# Substitutions in a minibinder against PSF2

The target is DNA replication complex GINS protein PSF2 from Heterotrichida: MENEITLPESEFFAENTKITIIPNFKHAGFQILSGFYGPLRPSVAIEVPLWLGVFLKRQQKCRIIPPAWMDLQVLKDKFEEERKKEEFSELDFYYMEVSSLLLAHAKEDIPNHVLICRLIQDLQDLRTSKIRNSLQKITVENLYANFKDIASIELQAIRRLLPATYDSIDYMRKTENND

The starting design is a minibinder of 74 residues: SLSLEEKKERIFEKFAAAFAEARAAGKLSAVAIEDRMDFDDDFDDDDEDELLSYMVQKLDRLYLSAREEEEAAR

Predicted complex (target, then binder):
Amino acid sequence: MENEITLPESEFFAENTKITIIPNFKHAGFQILSGFYGPLRPSVAIEVPLWLGVFLKRQQKCRIIPPAWMDLQVLKDKFEEERKKEEFSELDFYYMEVSSLLLAHAKEDIPNHVLICRLIQDLQDLRTSKIRNSLQKITVENLYANFKDIASIELQAIRRLLPATYDSIDYMRKTENND
Amino acid sequence: SLSLEEKKERIFEKFAAAFAEARAAGKLSAVAIEDRMDFDDDFDDDDEDELLSYMVQKLDRLYLSAREEEEAAR
Repeated sequence: MENEITLPESEFFAENTKITIIPNFKHAGFQILSGFYGPLRPSVAIEVPLWLGVFLKRQQKCRIIPPAWMDLQVLKDKFEEERKKEEFSELDFYYMEVSSLLLAHAKEDIPNHVLICRLIQDLQDLRTSKIRNSLQKITVENLYANFKDIASIELQAIRRLLPATYDSIDYMRKTENND
Repeated sequence: SLSLEEKKERIFEKFAAAFAEARAAGKLSAVAIEDRMDFDDDFDDDDEDELLSYMVQKLDRLYLSAREEEEAAR
């Protein structure tokens, strides 16, 4: 029984996260497998799955309201918090996937989208560095406890490192137990 | 002009073609399937709401099918 998550699987899960849209049309609503989304009324905000929001945006039928965390000042503050802590700061689990989709298909609805894109990449780089530093300094016991606020993209990176990390940890444990 | 049912048949054919192309490209997601669709503005305004509902239902169905295939490939 494999509990492994791959890159395509992460993308599929991210597309089901909810996003707020403001339609420009009236519609009775959409009955889909995950639930009913509607009714839609012009200028009235509604939450829908991300894939549906992107579809409607591409049909020019709505404006997308970015998540609250996807704001220039919020991201600047989050980056500084991330720099000051050894552990991960709280972030949306799919922050990278959601931002990538919105920046690709809805950038006109994202004020300061160029700077936001840079900040998100910088944030990911910083969090990736924390993974590498943590794996070199931390015992087996602390490894999983320190990644409480890990996001999808960082979790995928850890899974690739786990076999080598397990070998090192197992060696250390056997050496300690024999003494 | 085309009847509502004929418009739905054309939409279904476009979704099926887009699914096959996305599957061949190894990019099975709702957005990737949509990107491969060649939507025309053949539809008049009277049918727009029903056809929009139909398109959303087909995207949802293709999305589920893509997820099931991805899980089975593991």

All structures and effects on binding described here are a prediction model's estimates, not measurements.

The binder meets the target mainly through its second and third helices. Binder S29 and A30 hydrogen-bond to target E15 where helix 2 begins, and binder E34 and D35 form salt bridges with target R58. Helix 3 lays L52, M55, V56 and L59 across a hydrophobic surface that includes target F30, W51 and F55, then continues toward target F12. Each mutant is built from and compared with the current lead, the best design so far.

1. When you put A30S and E70D into the binder, predicted affinity falls sharply. In the lead, binder A30 rests against target W51, and binder E70 against target F12. Serine brings a hydroxyl to a nonpolar contact and aspartate shortens the reach, but the mutant cannot be placed reliably, so either explanation is tentative.

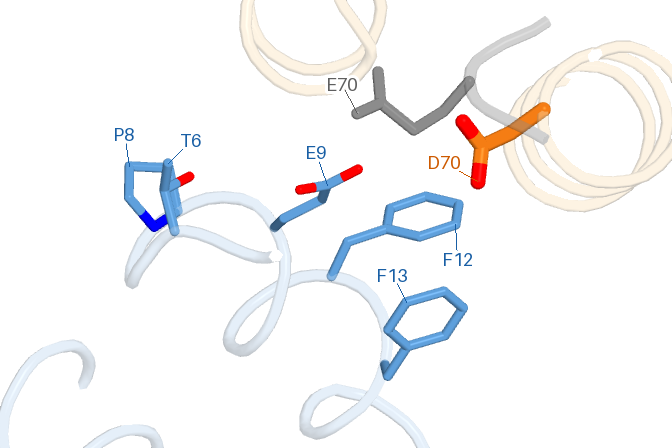
E70D near target E9, F12 and F13, with the old side chain gray, the new one orange and target residues blue. Each close-up shows one of several predicted models, with close polar atoms joined by dashes; the text goes by what most predictions agree on, which may be fewer bonds.

2. Should E34D and V56A be made, recognition of the target is expected to deteriorate greatly. Binder E34 normally reaches target F55 and R58, while binder V56 fits among target F30, W51, L52 and F55. No dependable pose emerges. Shortening both side chains may strain the salt bridge and leave a hydrophobic cavity.

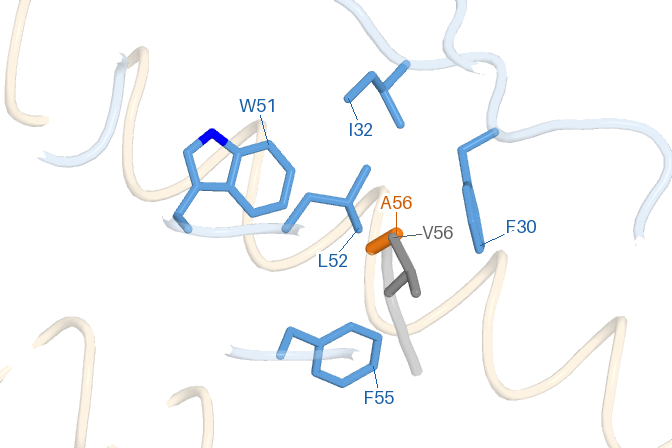
V56A among target F30, W51, L52 and F55.

3. After V31I, S53T and D60E, predicted affinity is much higher, and this mutant becomes the current lead. Binder I31 keeps valine's contacts with target V54, L101 and H105, adds packing against E15 and W51, and hydrogen-bonds to E15 through its backbone. The longer binder E60 adds hydrogen bonds to target S34, while binder T53 preserves the bond to target H27. Together the gains appear to outweigh the loss of binder E34's salt bridge.

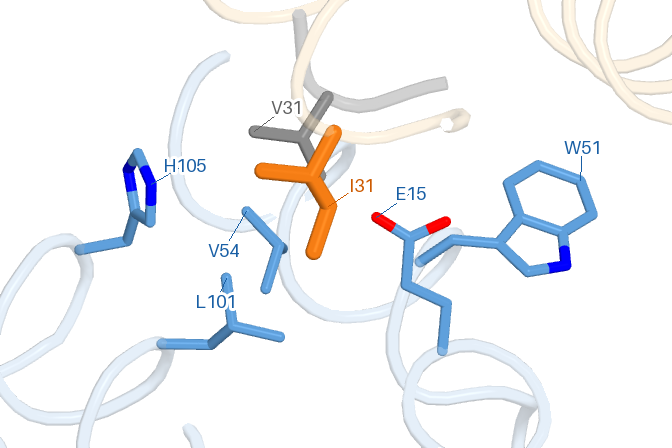
V31I beside target E15, W51, V54, L101 and H105.

4. The next mutant carries L28V, I31F and E60L, and it is predicted to bind far more loosely than the current lead. Binder L28 had touched target I5, but the new contacts cannot be assigned with confidence. Phenylalanine may crowd the site that holds binder I31, and leucine cannot reproduce the side-chain hydrogen bonds of binder E60.

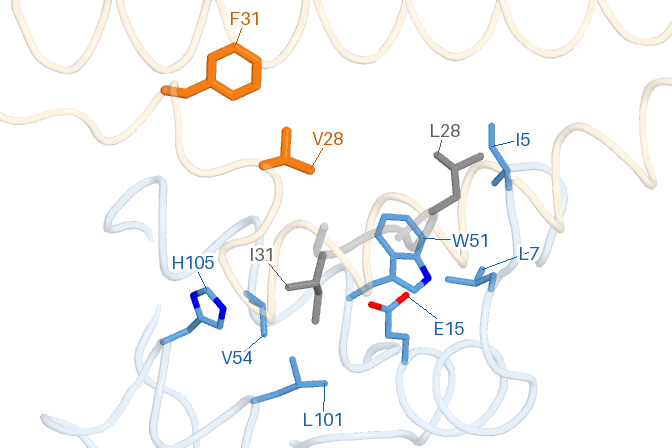
I31F and L28V laid onto the lead's pose, near target I5, E15, W51 and V54.

5. Our model suggests that A30F with E34Q enhances recognition of the target, and both are carried forward. Binder F30 extends alanine's packing on target W51 to F12 and E15. Binder Q34 hydrogen-bonds to the backbone of target W51 and F55, plausibly because an amide can donate hydrogen bonds where a carboxylate cannot. Either substitution could supply the gain, which comes despite binder Y63 losing its hydrogen bonds.

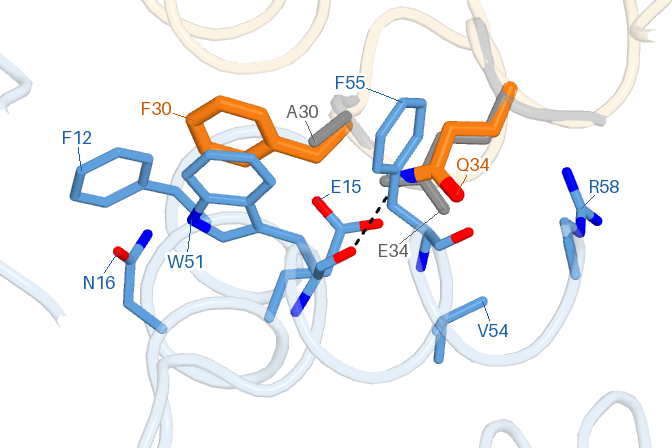
E34Q and A30F with target F12, E15, W51, F55 and R58.

6. According to the structural model, S29K with I31V greatly decreases binding. The binder shifts, neither position keeps a steady target contact, and binder residues 29 to 31 lose their hydrogen bonds to target E15. Valine made contacts at position 31 in the starting design, so the long lysine replacing a compact serine is the likelier cause.

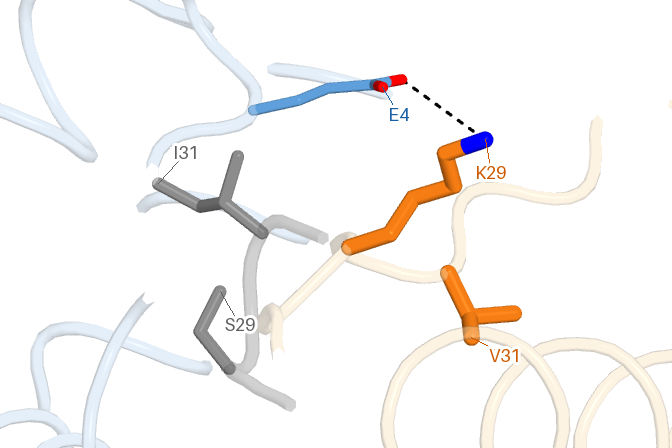
I31V and S29K with target E4, the old binder laid onto the new pose.

7. When you put I31R, V56Y and E60Q into the binder, modelled affinity drops steeply, and no trustworthy pose remains. Arginine brings charge to the largely nonpolar site at target V54 and L101, and tyrosine may be too large for the space binder V56 fills. Glutamine could also alter the hydrogen bonds to target L33 and S34.

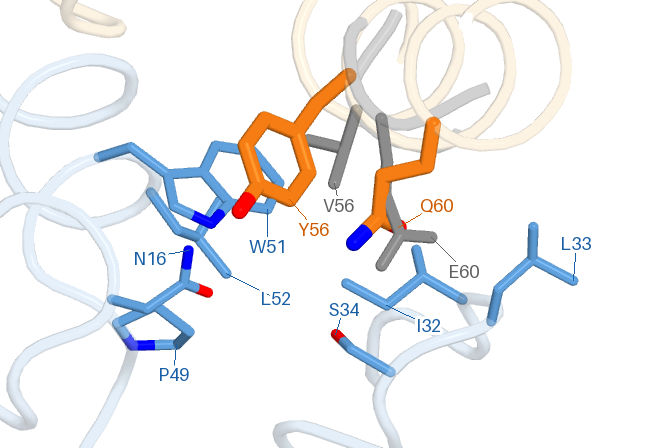
V56Y and E60Q overlaid on the lead's pose, near target I32, L33, S34 and W51.

8. Should L59F and L64F be made, recognition is predicted to improve, making this mutant the current lead. Binder F59 touches target W51 and F55, where leucine reached only W51, so a ring may cover this aromatic surface better. Binder F64 keeps target F12 but gives up L33. Elsewhere, binder F15 gains target F55 and binder Q57 gains target I32, while a few other contacts lapse. The separate contributions are unknown.

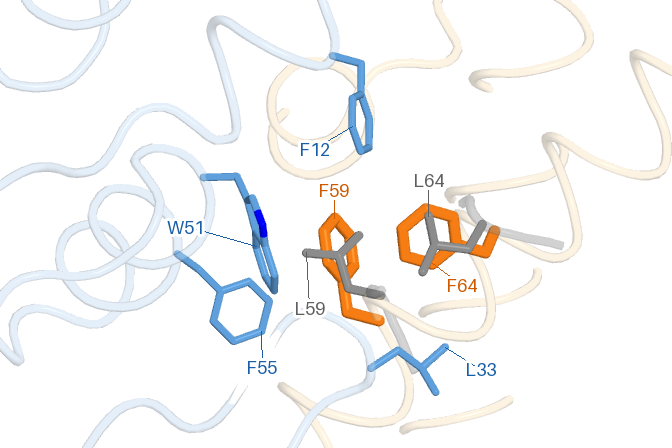
L59F and L64F with target F12, L33, W51 and F55.

9. After A32K, D35R and T53I, computed affinity is much lower, with no reliable placement of the binder. Binder A32 only grazed target E15, but binder D35 paired with target R58, and an arginine there would probably repel it. Isoleucine also lacks the hydroxyl that let binder T53 bond to target H27.

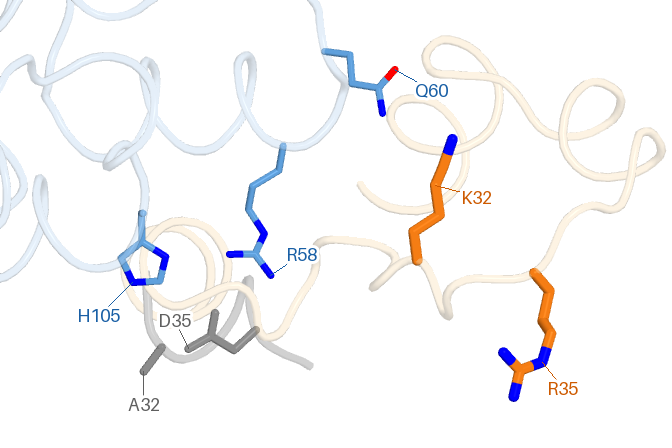
A32K and D35R laid onto the lead's pose, near target R58, Q60 and H105.

10. Here F30W and Q34F are evaluated, and the result is a far looser predicted binder than the current lead. Binder W30 retains target E15 and W51 but loses F12. Binder F34 lies against target W51 and F55 without glutamine's hydrogen bonds to their backbone. Binder I31 and F59 both lose target W51, suggesting that the added bulk disturbs neighboring packing.

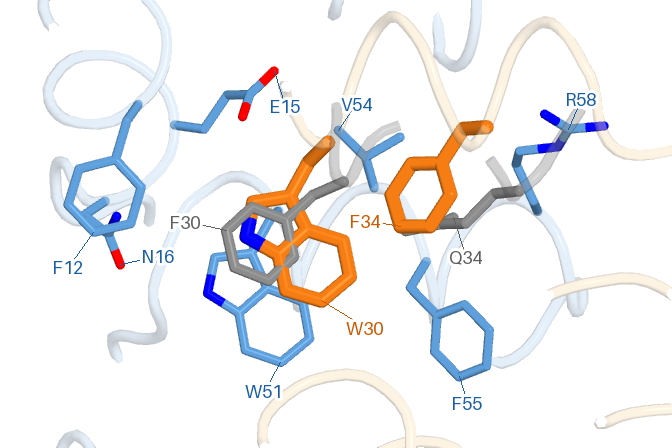
Q34F and F30W with target F12, E15, W51, F55 and R58.

11. Our model suggests that S29L, E60Q and F64I together severely hinder recognition, leaving the pose uncertain. Leucine removes the hydroxyl that bonds to target E15, glutamine removes the charge beside target L33 and S34, and isoleucine replaces the ring against target F12. Disrupted hydrogen bonding is a plausible cause.

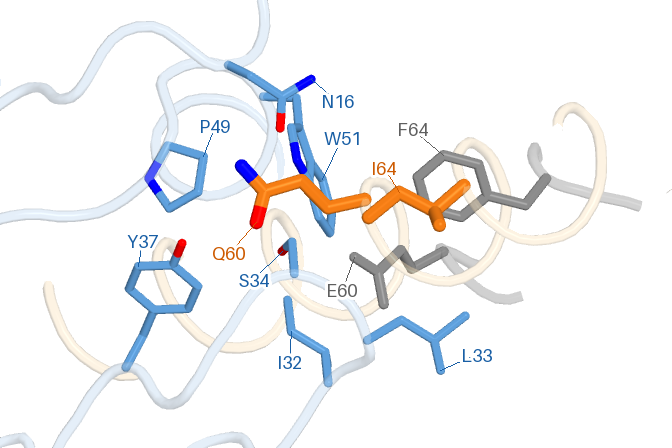
E60Q and F64I overlaid on the lead's pose, near target I32, L33, S34 and W51.

12. According to the structural model, F59M with Y63F decreases binding. Binder M59 still touches target W51 and F55, and binder F63 still touches target F12, so their own contacts do not explain the result. The cost may be indirect, since binder F15, Q57 and F64 lose packing, although binder L52 and V56 gain some.

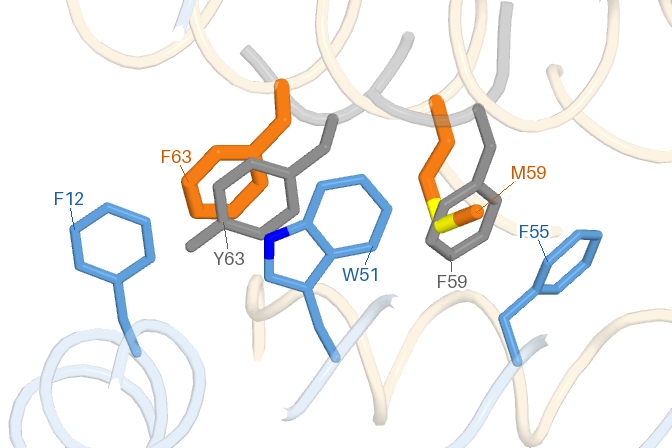
F59M and Y63F beside target F12, W51 and F55.

13. When you put L28Q and S29Y into the binder, expected affinity falls a long way, and the model cannot settle on a pose. Binder L28 has no stable target contact in the current lead, whereas binder S29 touches target E11 and bonds to E15. Tyrosine keeps a hydroxyl but probably holds it too far out to do serine's job.

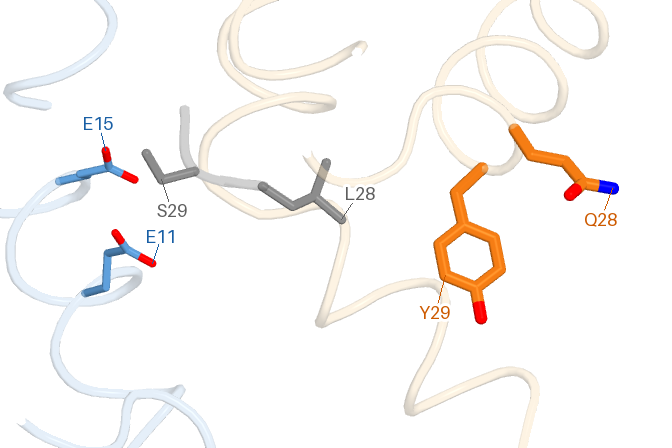
S29Y and L28Q laid onto the lead's pose, near target E11 and E15.

14. Should F15K, Q34N and V56I be made, predicted recognition deteriorates markedly. Binder K15 only brushes target F55, where phenylalanine had packed. Binder N34 keeps F55 on the target but loses R58 and the backbone hydrogen bonds, as if its amide falls short. Binder I56 adds a contact with target W51, while binder F59 loses its own.

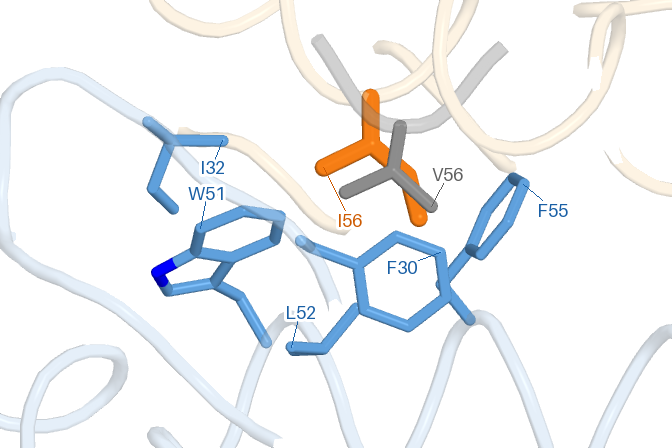
V56I among target F30, I32, W51, L52 and F55.

15. After I31M and V56I, modelled affinity is far lower. Binder M31 keeps most of isoleucine's contacts but loses target W51, which binder I56 again picks up. Binder Q34 loses its packing on target R58 and its bond to the backbone of target F55. These sites seem sensitive to shape as well as hydrophobicity, though neither substitution is tested alone.

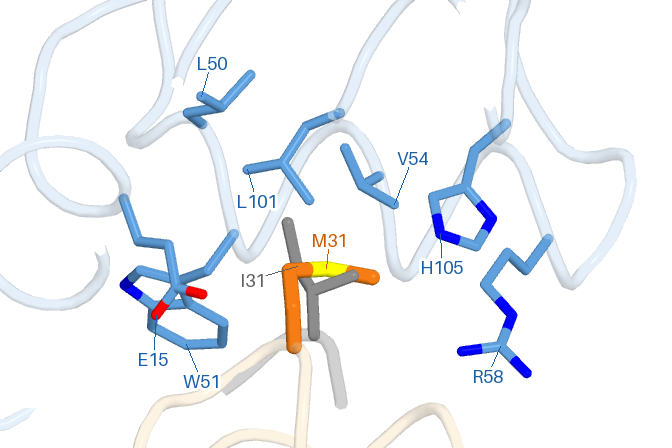
I31M beside target E15, W51, V54, L101 and H105.

16. The pair under evaluation is S29D and A32H, and the mutant is computed to bind much more loosely than the current lead. Neither new residue holds a target contact, and the backbone bonds from binder F30 and I31 to target E15 disappear along with serine's bond. Repulsion between the aspartate and target E11 and E15 is a reasonable explanation.

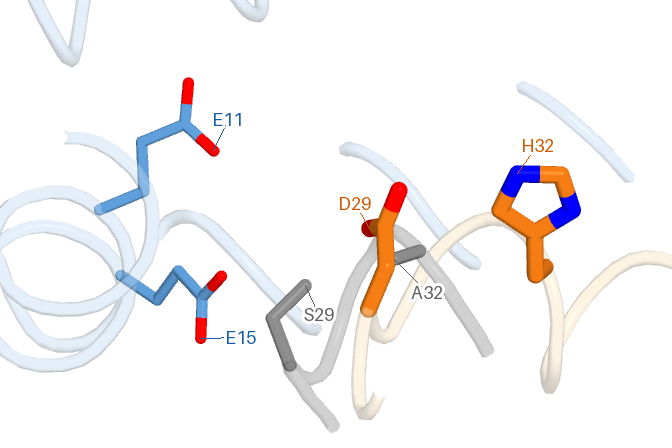
S29D and A32H with target E11 and E15.

17. Our model suggests that F30A, M55V and E60L strongly hinder recognition. Binder A30 gives up packing on target F12 and E15, while binder V55 still touches target F55. Binder L60 keeps only target W51, losing I32, L33 and S34. The smaller contact surface and missing hydrogen bonds probably both matter.

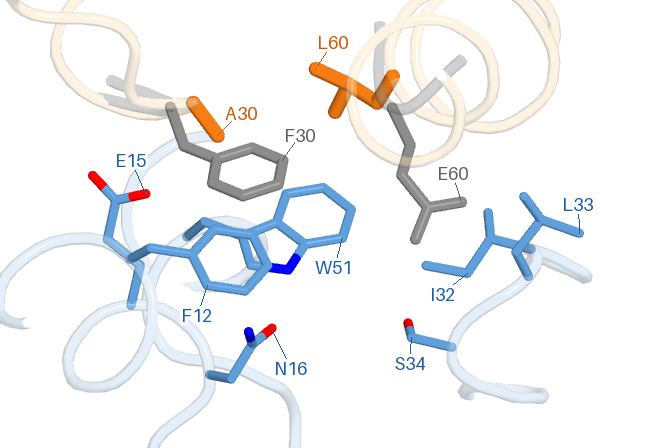
E60L and F30A with target F12, E15, L33, S34 and W51.

The best design overall is mutant 8, which carries A30F, V31I, E34Q, S53T, L59F, D60E and L64F. Its interface is modelled with confidence, and it is predicted to bind far better than the starting design.

Its sequence is: SLSLEEKKERIFEKFAAAFAEARAAGKLSFIAIQDRMDFDDDFDDDDEDELLTYMVQKFERLYFSAREEEEAAR

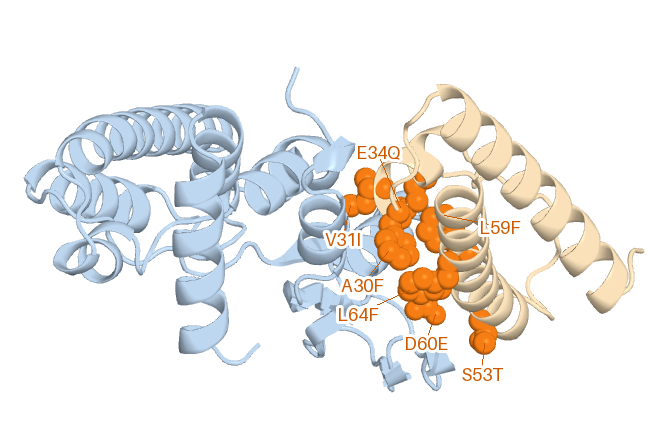
The final complex, with the target pale blue, the binder pale orange and the side chains that differ from the start as orange spheres.

The predictions favor a binder that covers target W51, F55 and their neighbors with closely fitted hydrophobic side chains. On the binder, that means phenylalanine at 30 and 59, isoleucine at 31 and valine at 56, supported by F15, F39, L52 and M55. The rings of binder Y63 and F64 extend the interface to target F12.

Around this core, they favor polar groups with a particular reach. Binder S29 and the backbone of residues 30 and 31 hold target E15, binder Q34 bonds to the backbone of target W51 and F55, and binder E60 bonds to target L33 and S34. The acidic binder residues D35 and E48 pair with target R58 and K61, and a small hydroxyl side chain at binder position 53 meets target H27.

The predictions disfavor mutants that replace binder S29 or E60, reverse the charge at 35, resize V56, put phenylalanine, arginine or methionine at 31, or put a shorter or aromatic side chain at 34. Because every mutant combines substitutions, these preferences for single positions remain inferences.